Biochemist: The target is a bacterial DUF3892 domain-containing protein, or possibly one domain of it: MADRPVRQTGKDRDGDITSLADEGQRWSPIPKWRAIQDIENGSHTYYVPWLSGRTEIRVITTATGAKHLRTDRDATTRNNLEDLPNP

The starting nanobody, numbered sequentially, is: QVQLQESGGGLVQAGGSLRLSCAASGNTSSIYEMGWYRQAPGKEREFVAGIAGRLKFYADSVKGRFTISRDNAKNTVYLQMNSLKPEDTAVYYCAALLRTSPDIYWGQGTQVTVSS

Structural biologist: All the structures and outcomes here are computed rather than measured, so real binding may differ.

Biochemist: The first trial is E33P/R99K, in CDR1 and CDR3. How does it fare?

Structural biologist: It ranks far worse, with no reliable pose. Binder Glu33 lies against target Trp50 and Leu51 and hydrogen-bonds to the Leu51 backbone, while binder Arg99 touches target Gln8 and Pro85. Either replacement could be responsible.

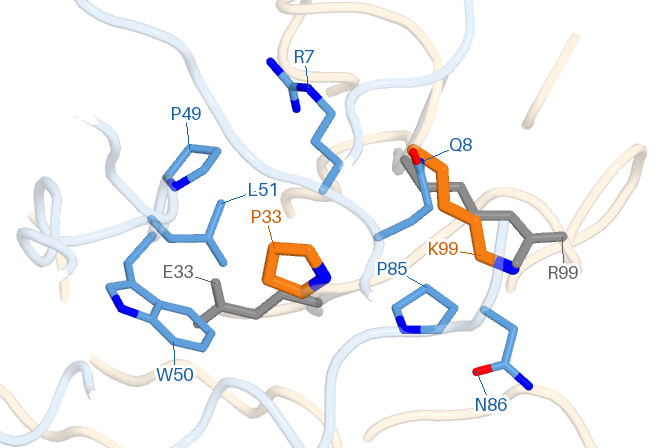
E33P/R99K near target Gln8, Trp50, Leu51 and Pro85, with old side chains gray, new ones orange and target residues blue. The close-ups each come from a single predicted structure, whose polar contacts are dashed; a bond that most other predictions lack is treated as absent in the text.

Biochemist: What about G35A, in CDR1?

Structural biologist: It comes out far behind in the prediction. Binder Gly35 only grazes target Leu51, and with alanine the model finds no convincing complex. Even a methyl group may take space that Leu51 needs.

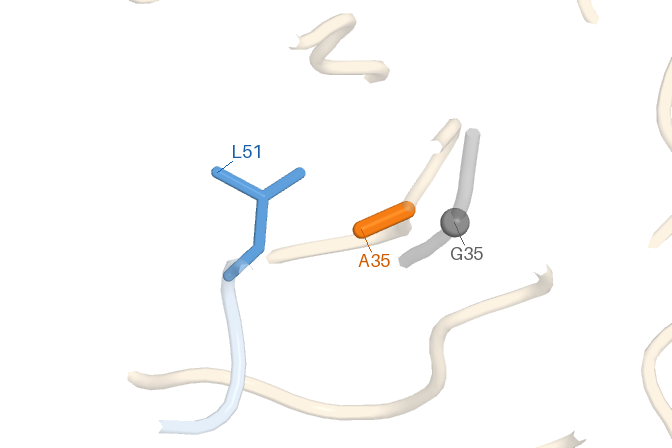
G35A beside target Leu51.

Biochemist: And Y32L, in the same loop?

Structural biologist: That is inferior by the score. Binder Tyr32 rests on target Pro49, Trp50, Leu84 and Pro85 and hydrogen-bonds to the Pro49 backbone. Leucine leaves the pose uncertain, perhaps because a flat ring covers this nonpolar patch better.

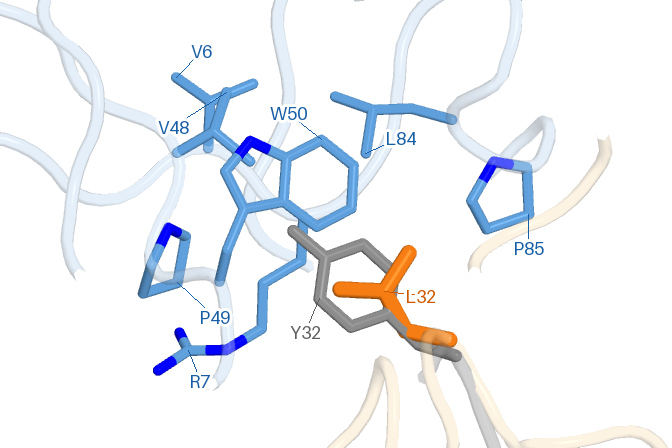
Y32L among target Pro49, Trp50, Leu84 and Pro85.

Biochemist: How does Y32F/A52V do, spanning CDR1 and CDR2?

Structural biologist: It ranks better and becomes the incumbent. Binder Phe32 gives up target Pro49 but keeps Trp50, Leu84 and Pro85. Binder position 52 leaves target Trp50 and just brushes Arg73 and Asp83. Binder Glu33 trades its Trp50 contact for a salt bridge with target Arg73, while binder Arg54 loses both a salt bridge to target Asp83 and its proximity to the like-charged Arg78. Neither replacement can be credited alone.

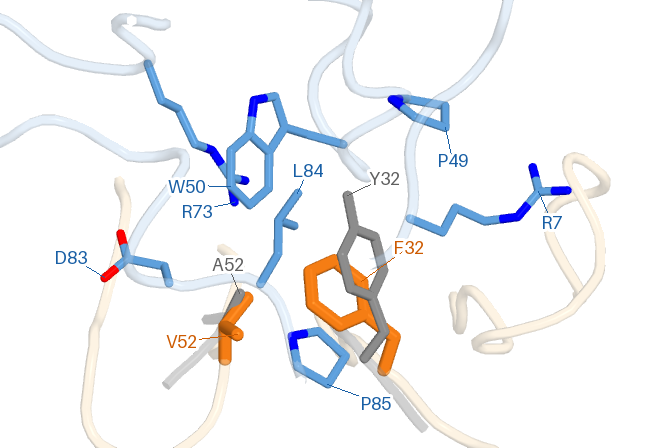
Y32F/A52V with target Trp50, Arg73, Asp83, Leu84 and Pro85.

Biochemist: What does F57Y/I104P do, in CDR2 and CDR3?

Structural biologist: The ranking is about level, so the incumbent stays. Binder Tyr57 keeps the contact with target Arg73 and adds hydrogen bonds to the backbone of target Leu51 and Ser52. Binder Pro104 touches Leu51 as isoleucine does. However, binder Glu33 loses its salt bridge and Arg99 its bond to target Gln8, so gains and losses may cancel.

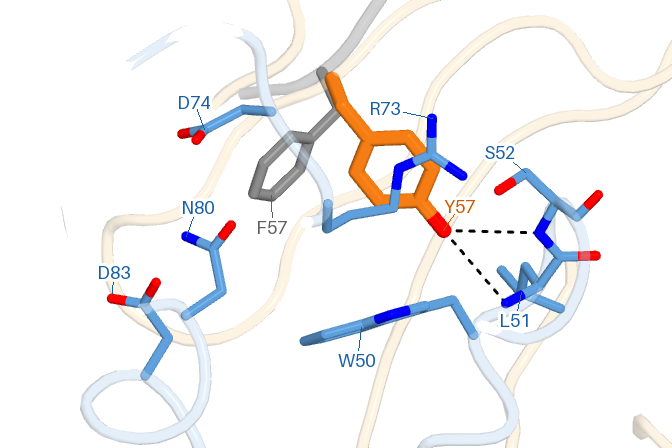
F57Y near target Leu51, Ser52 and Arg73.

Biochemist: And R54T, in CDR2?

Structural biologist: The modelled interaction gets stronger, and Thr54 joins the incumbent. Neither residue holds a steady contact with the target, so the contacts don't explain the gain.

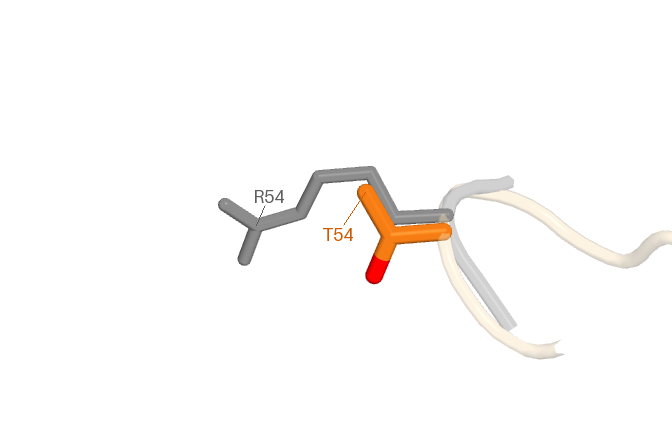
R54T, with no target residue close enough to draw.

Biochemist: Next is E33I/I104L, in CDR1 and CDR3.

Structural biologist: It ranks far worse, and no dependable pose emerges. Isoleucine cannot reproduce the salt bridge from binder Glu33 to target Arg73, whereas leucine keeps binder position 104, next to target Leu51, nonpolar. This trial alone cannot separate them.

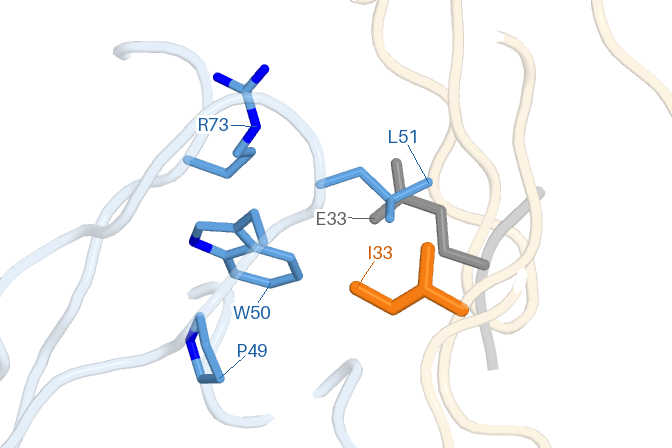
E33I near target Trp50, Leu51 and Arg73.

Biochemist: Then what about I104L alone?

Structural biologist: It roughly ties with the incumbent and is not kept, though its contact with target Leu51 is lighter. That points to E33I as the main cause of the previous drop.

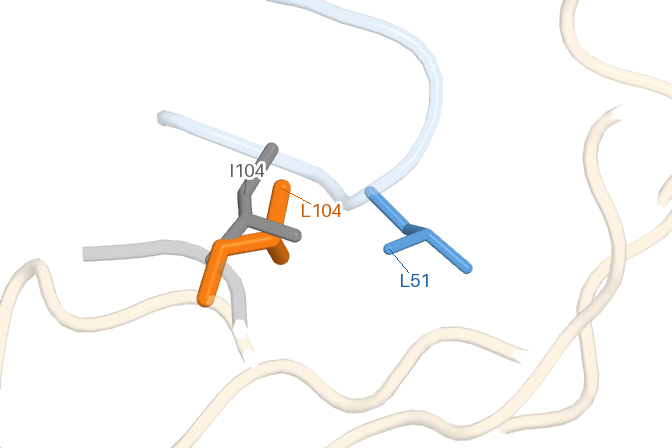
I104L beside target Leu51.

Biochemist: How does G35K fare in CDR1?

Structural biologist: It is far inferior by the score, without a trustworthy pose. Alanine and lysine both fare badly in place of binder Gly35, suggesting that target Leu51 leaves no room for a side chain.

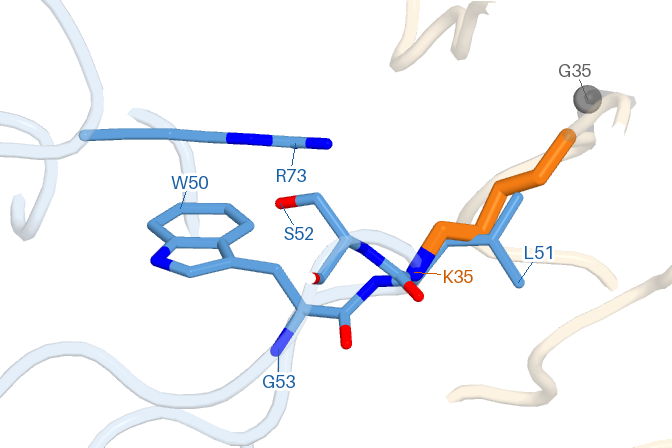
G35K laid onto the earlier design's pose, near target Trp50, Leu51 and Ser52.

Biochemist: And F32W, also in CDR1?

Structural biologist: The modelled interaction gets weaker. Binder Trp32 touches the same target residues as phenylalanine: Trp50, Leu84 and Pro85. The contacts offer no explanation, although the larger ring may fit less comfortably.

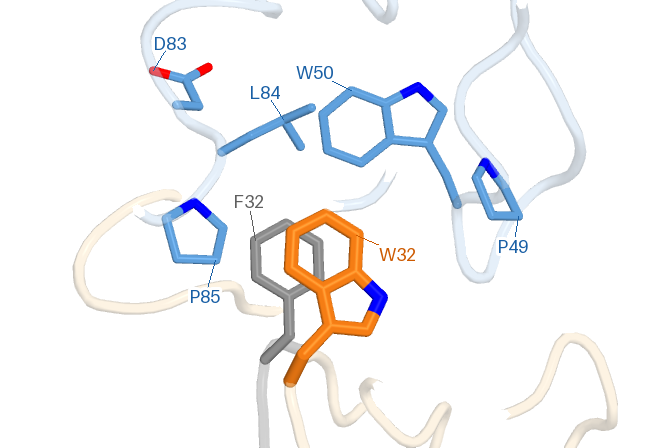
F32W against target Trp50, Leu84 and Pro85.

Biochemist: What happens with E33P by itself?

Structural biologist: It falls far behind in the prediction, with no settled pose, so it could account for the first trial without R99K. Like isoleucine, proline lacks the carboxylate with which binder Glu33 meets target Arg73. It also has no backbone NH to offer, which may endanger the hydrogen bond to target Leu51.

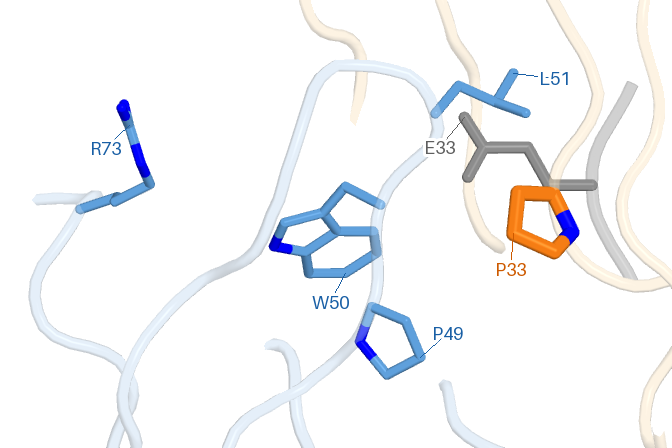
E33P near target Trp50, Leu51 and Arg73.

Biochemist: How about F57D/L97W, in CDR2 and CDR3?

Structural biologist: The pair ranks far worse and cannot be placed reliably. Binder Phe57 lies against target Arg73 and Asp74, and binder Leu97 against target Trp50 and Leu51. Aspartate might be repelled by Asp74, or tryptophan might crowd its site.

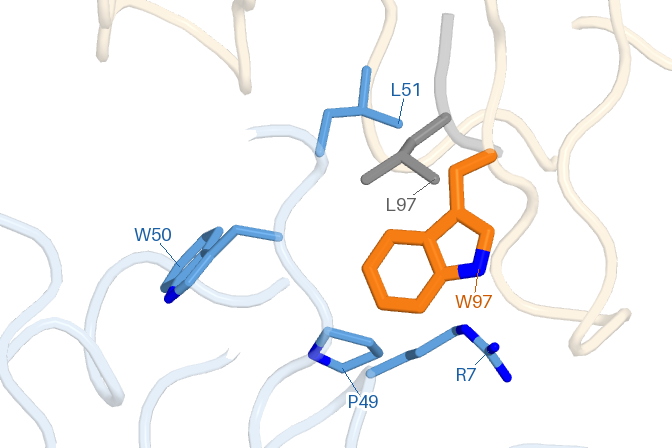
L97W near target Trp50 and Leu51.

Biochemist: And L97I/R99D, both in CDR3?

Structural biologist: That comes out behind in the prediction. Binder Ile97 keeps target Leu51 but loses Trp50. Binder Asp99 loses the hold on target Gln8 and Pro85, merely skimming Arg7, Gln8 and Glu23. A new backbone bond from binder Leu98 to target Arg7 apparently does not compensate, and either replacement could carry the cost.

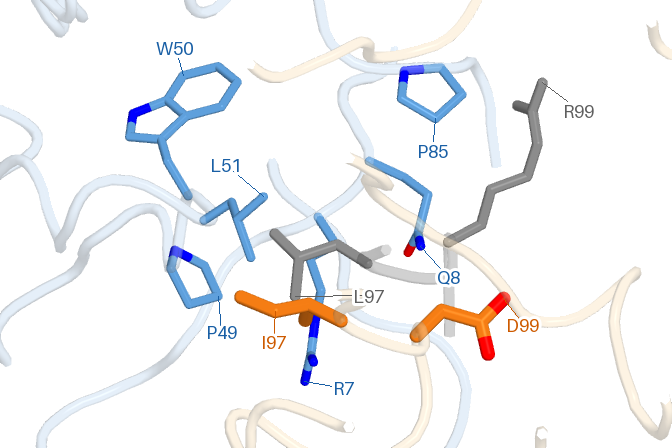
L97I/R99D with target Arg7, Gln8, Trp50, Leu51 and Pro85.

Biochemist: What does F57E do in CDR2?

Structural biologist: It is inferior by the score. Binder Glu57 gains a salt bridge with target Arg73 and a hydrogen bond to target Ser52, but loses Asp74, and binder Arg99 slips off target Pro85. Exposed polar pairs compete with water, so they may be worth less than the ring's packing.

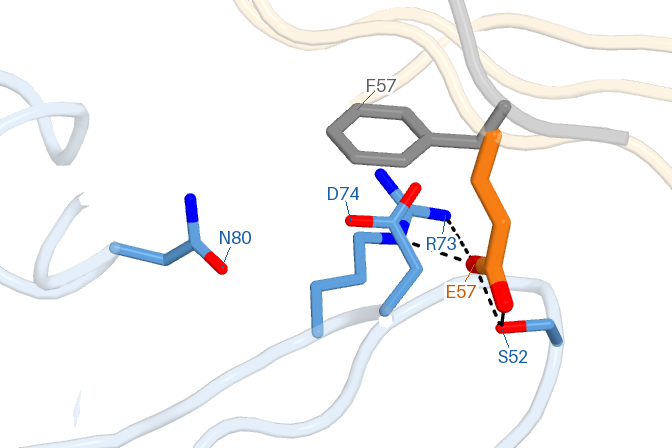
F57E near target Ser52, Arg73 and Asp74.

Biochemist: What about F32Y/V52A, restoring the starting residues there?

Structural biologist: The modelled interaction gets much weaker. Binder Tyr32 regains its bond to the backbone of target Pro49 and touches Arg7, but loses Leu84, while binder Ala52 returns to target Trp50. This supports the Phe32 and Val52 pair again without separating them, and shows that an extra hydrogen bond need not help.

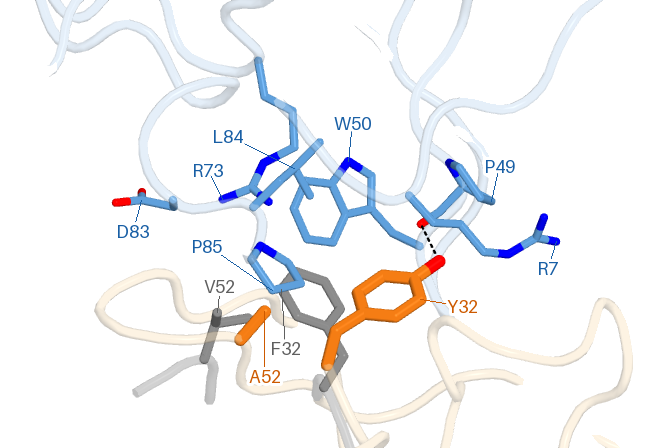
F32Y/V52A with target Arg7, Pro49, Trp50, Leu84 and Pro85.

Biochemist: And I104F, in CDR3?

Structural biologist: It ranks worse. Binder Phe104 still touches target Leu51, and binder Arg99 even adds a backbone bond to target Arg7, so the contacts leave the loss unexplained. Since smaller nonpolar residues are tolerated, bulk is a possible cause.

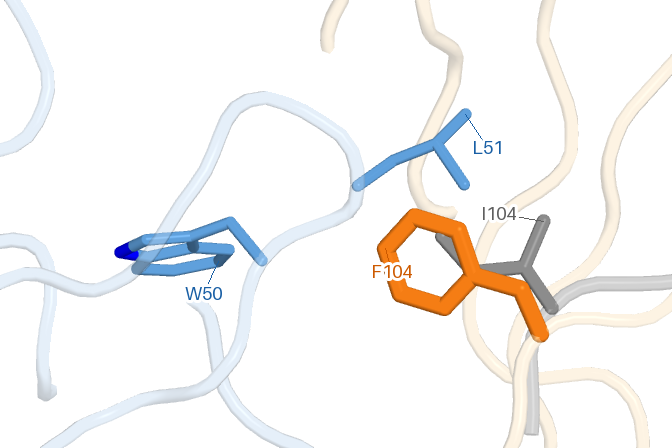
I104F near target Trp50 and Leu51.

Biochemist: How does L97H do in that loop?

Structural biologist: It lands far behind in the prediction, with no credible pose. A polar ring probably suits target Trp50 and Leu51 poorly compared with binder Leu97. Every variant at this position ranks worse, though only histidine is tried alone.

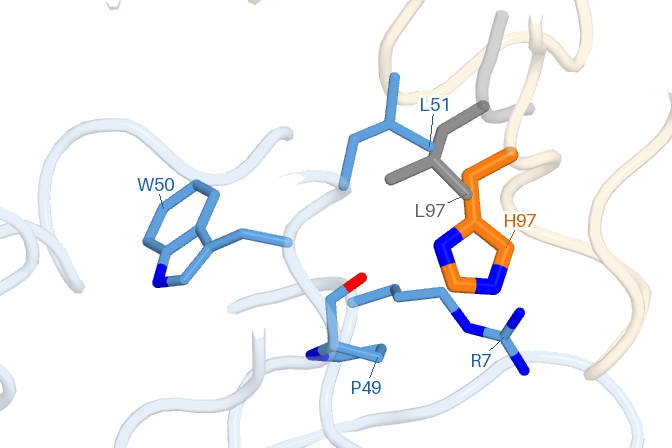
L97H near target Trp50 and Leu51.

Biochemist: And S101G, also in CDR3?

Structural biologist: It is far superior by the score and becomes the incumbent. Binder Gly101 makes the same backbone hydrogen bond to target Arg7 as serine, so that contact does not explain the gain. Glycine may let the loop adopt the required shape with less strain.

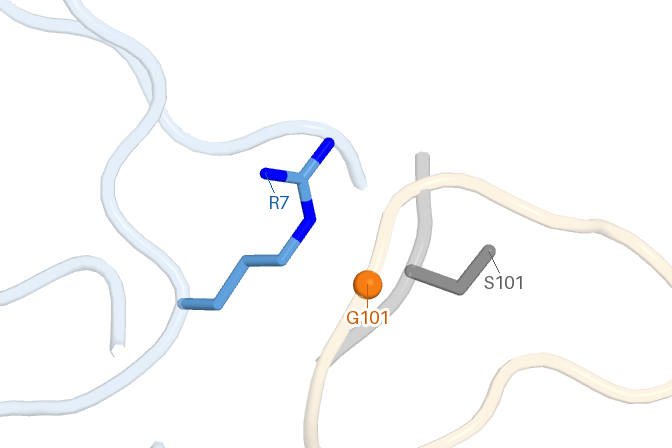
S101G beside target Arg7.

Biochemist: Which design is best overall?

Structural biologist: The one carrying Y32F/A52V/R54T/S101G, which ranks far better than the start and has a confidently predicted interface: QVQLQESGGGLVQAGGSLRLSCAASGNTSSIFEMGWYRQAPGKEREFVAGIVGTLKFYADSVKGRFTISRDNAKNTVYLQMNSLKPEDTAVYYCAALLRTGPDIYWGQGTQVTVSS

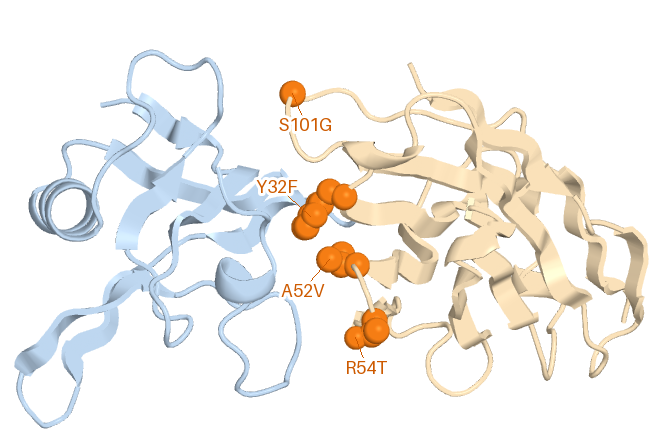
The whole final complex, with the target pale blue, the binder pale orange and side chains that differ from the start as orange spheres.

Biochemist: So what does this target want from a binder?

Structural biologist: The predictions favor a nonpolar pocket around target Leu51, lined by binder Tyr37, Phe47, Ala95, Leu97 and Ile104, with Gly35 leaving room. Binder Glu33 and Tyr37 hydrogen-bond to the Leu51 backbone, and Glu33 also pairs with target Arg73.

Beside the pocket, they favor binder Phe32 on target Trp50, Asp83, Leu84 and Pro85, together with binder Val52. In CDR2 they prefer Thr54 and an aromatic ring at 57 against target Arg73. In CDR3 they favor Gly101, bonded through its backbone to target Arg7, and retain Arg99, which reaches target Gln8, Pro85 and Asn86.

On the binder, they disfavor a side chain at 35, proline or isoleucine at 33, leucine or tryptophan at 32, glutamate at 57, histidine at 97 and phenylalanine at 104.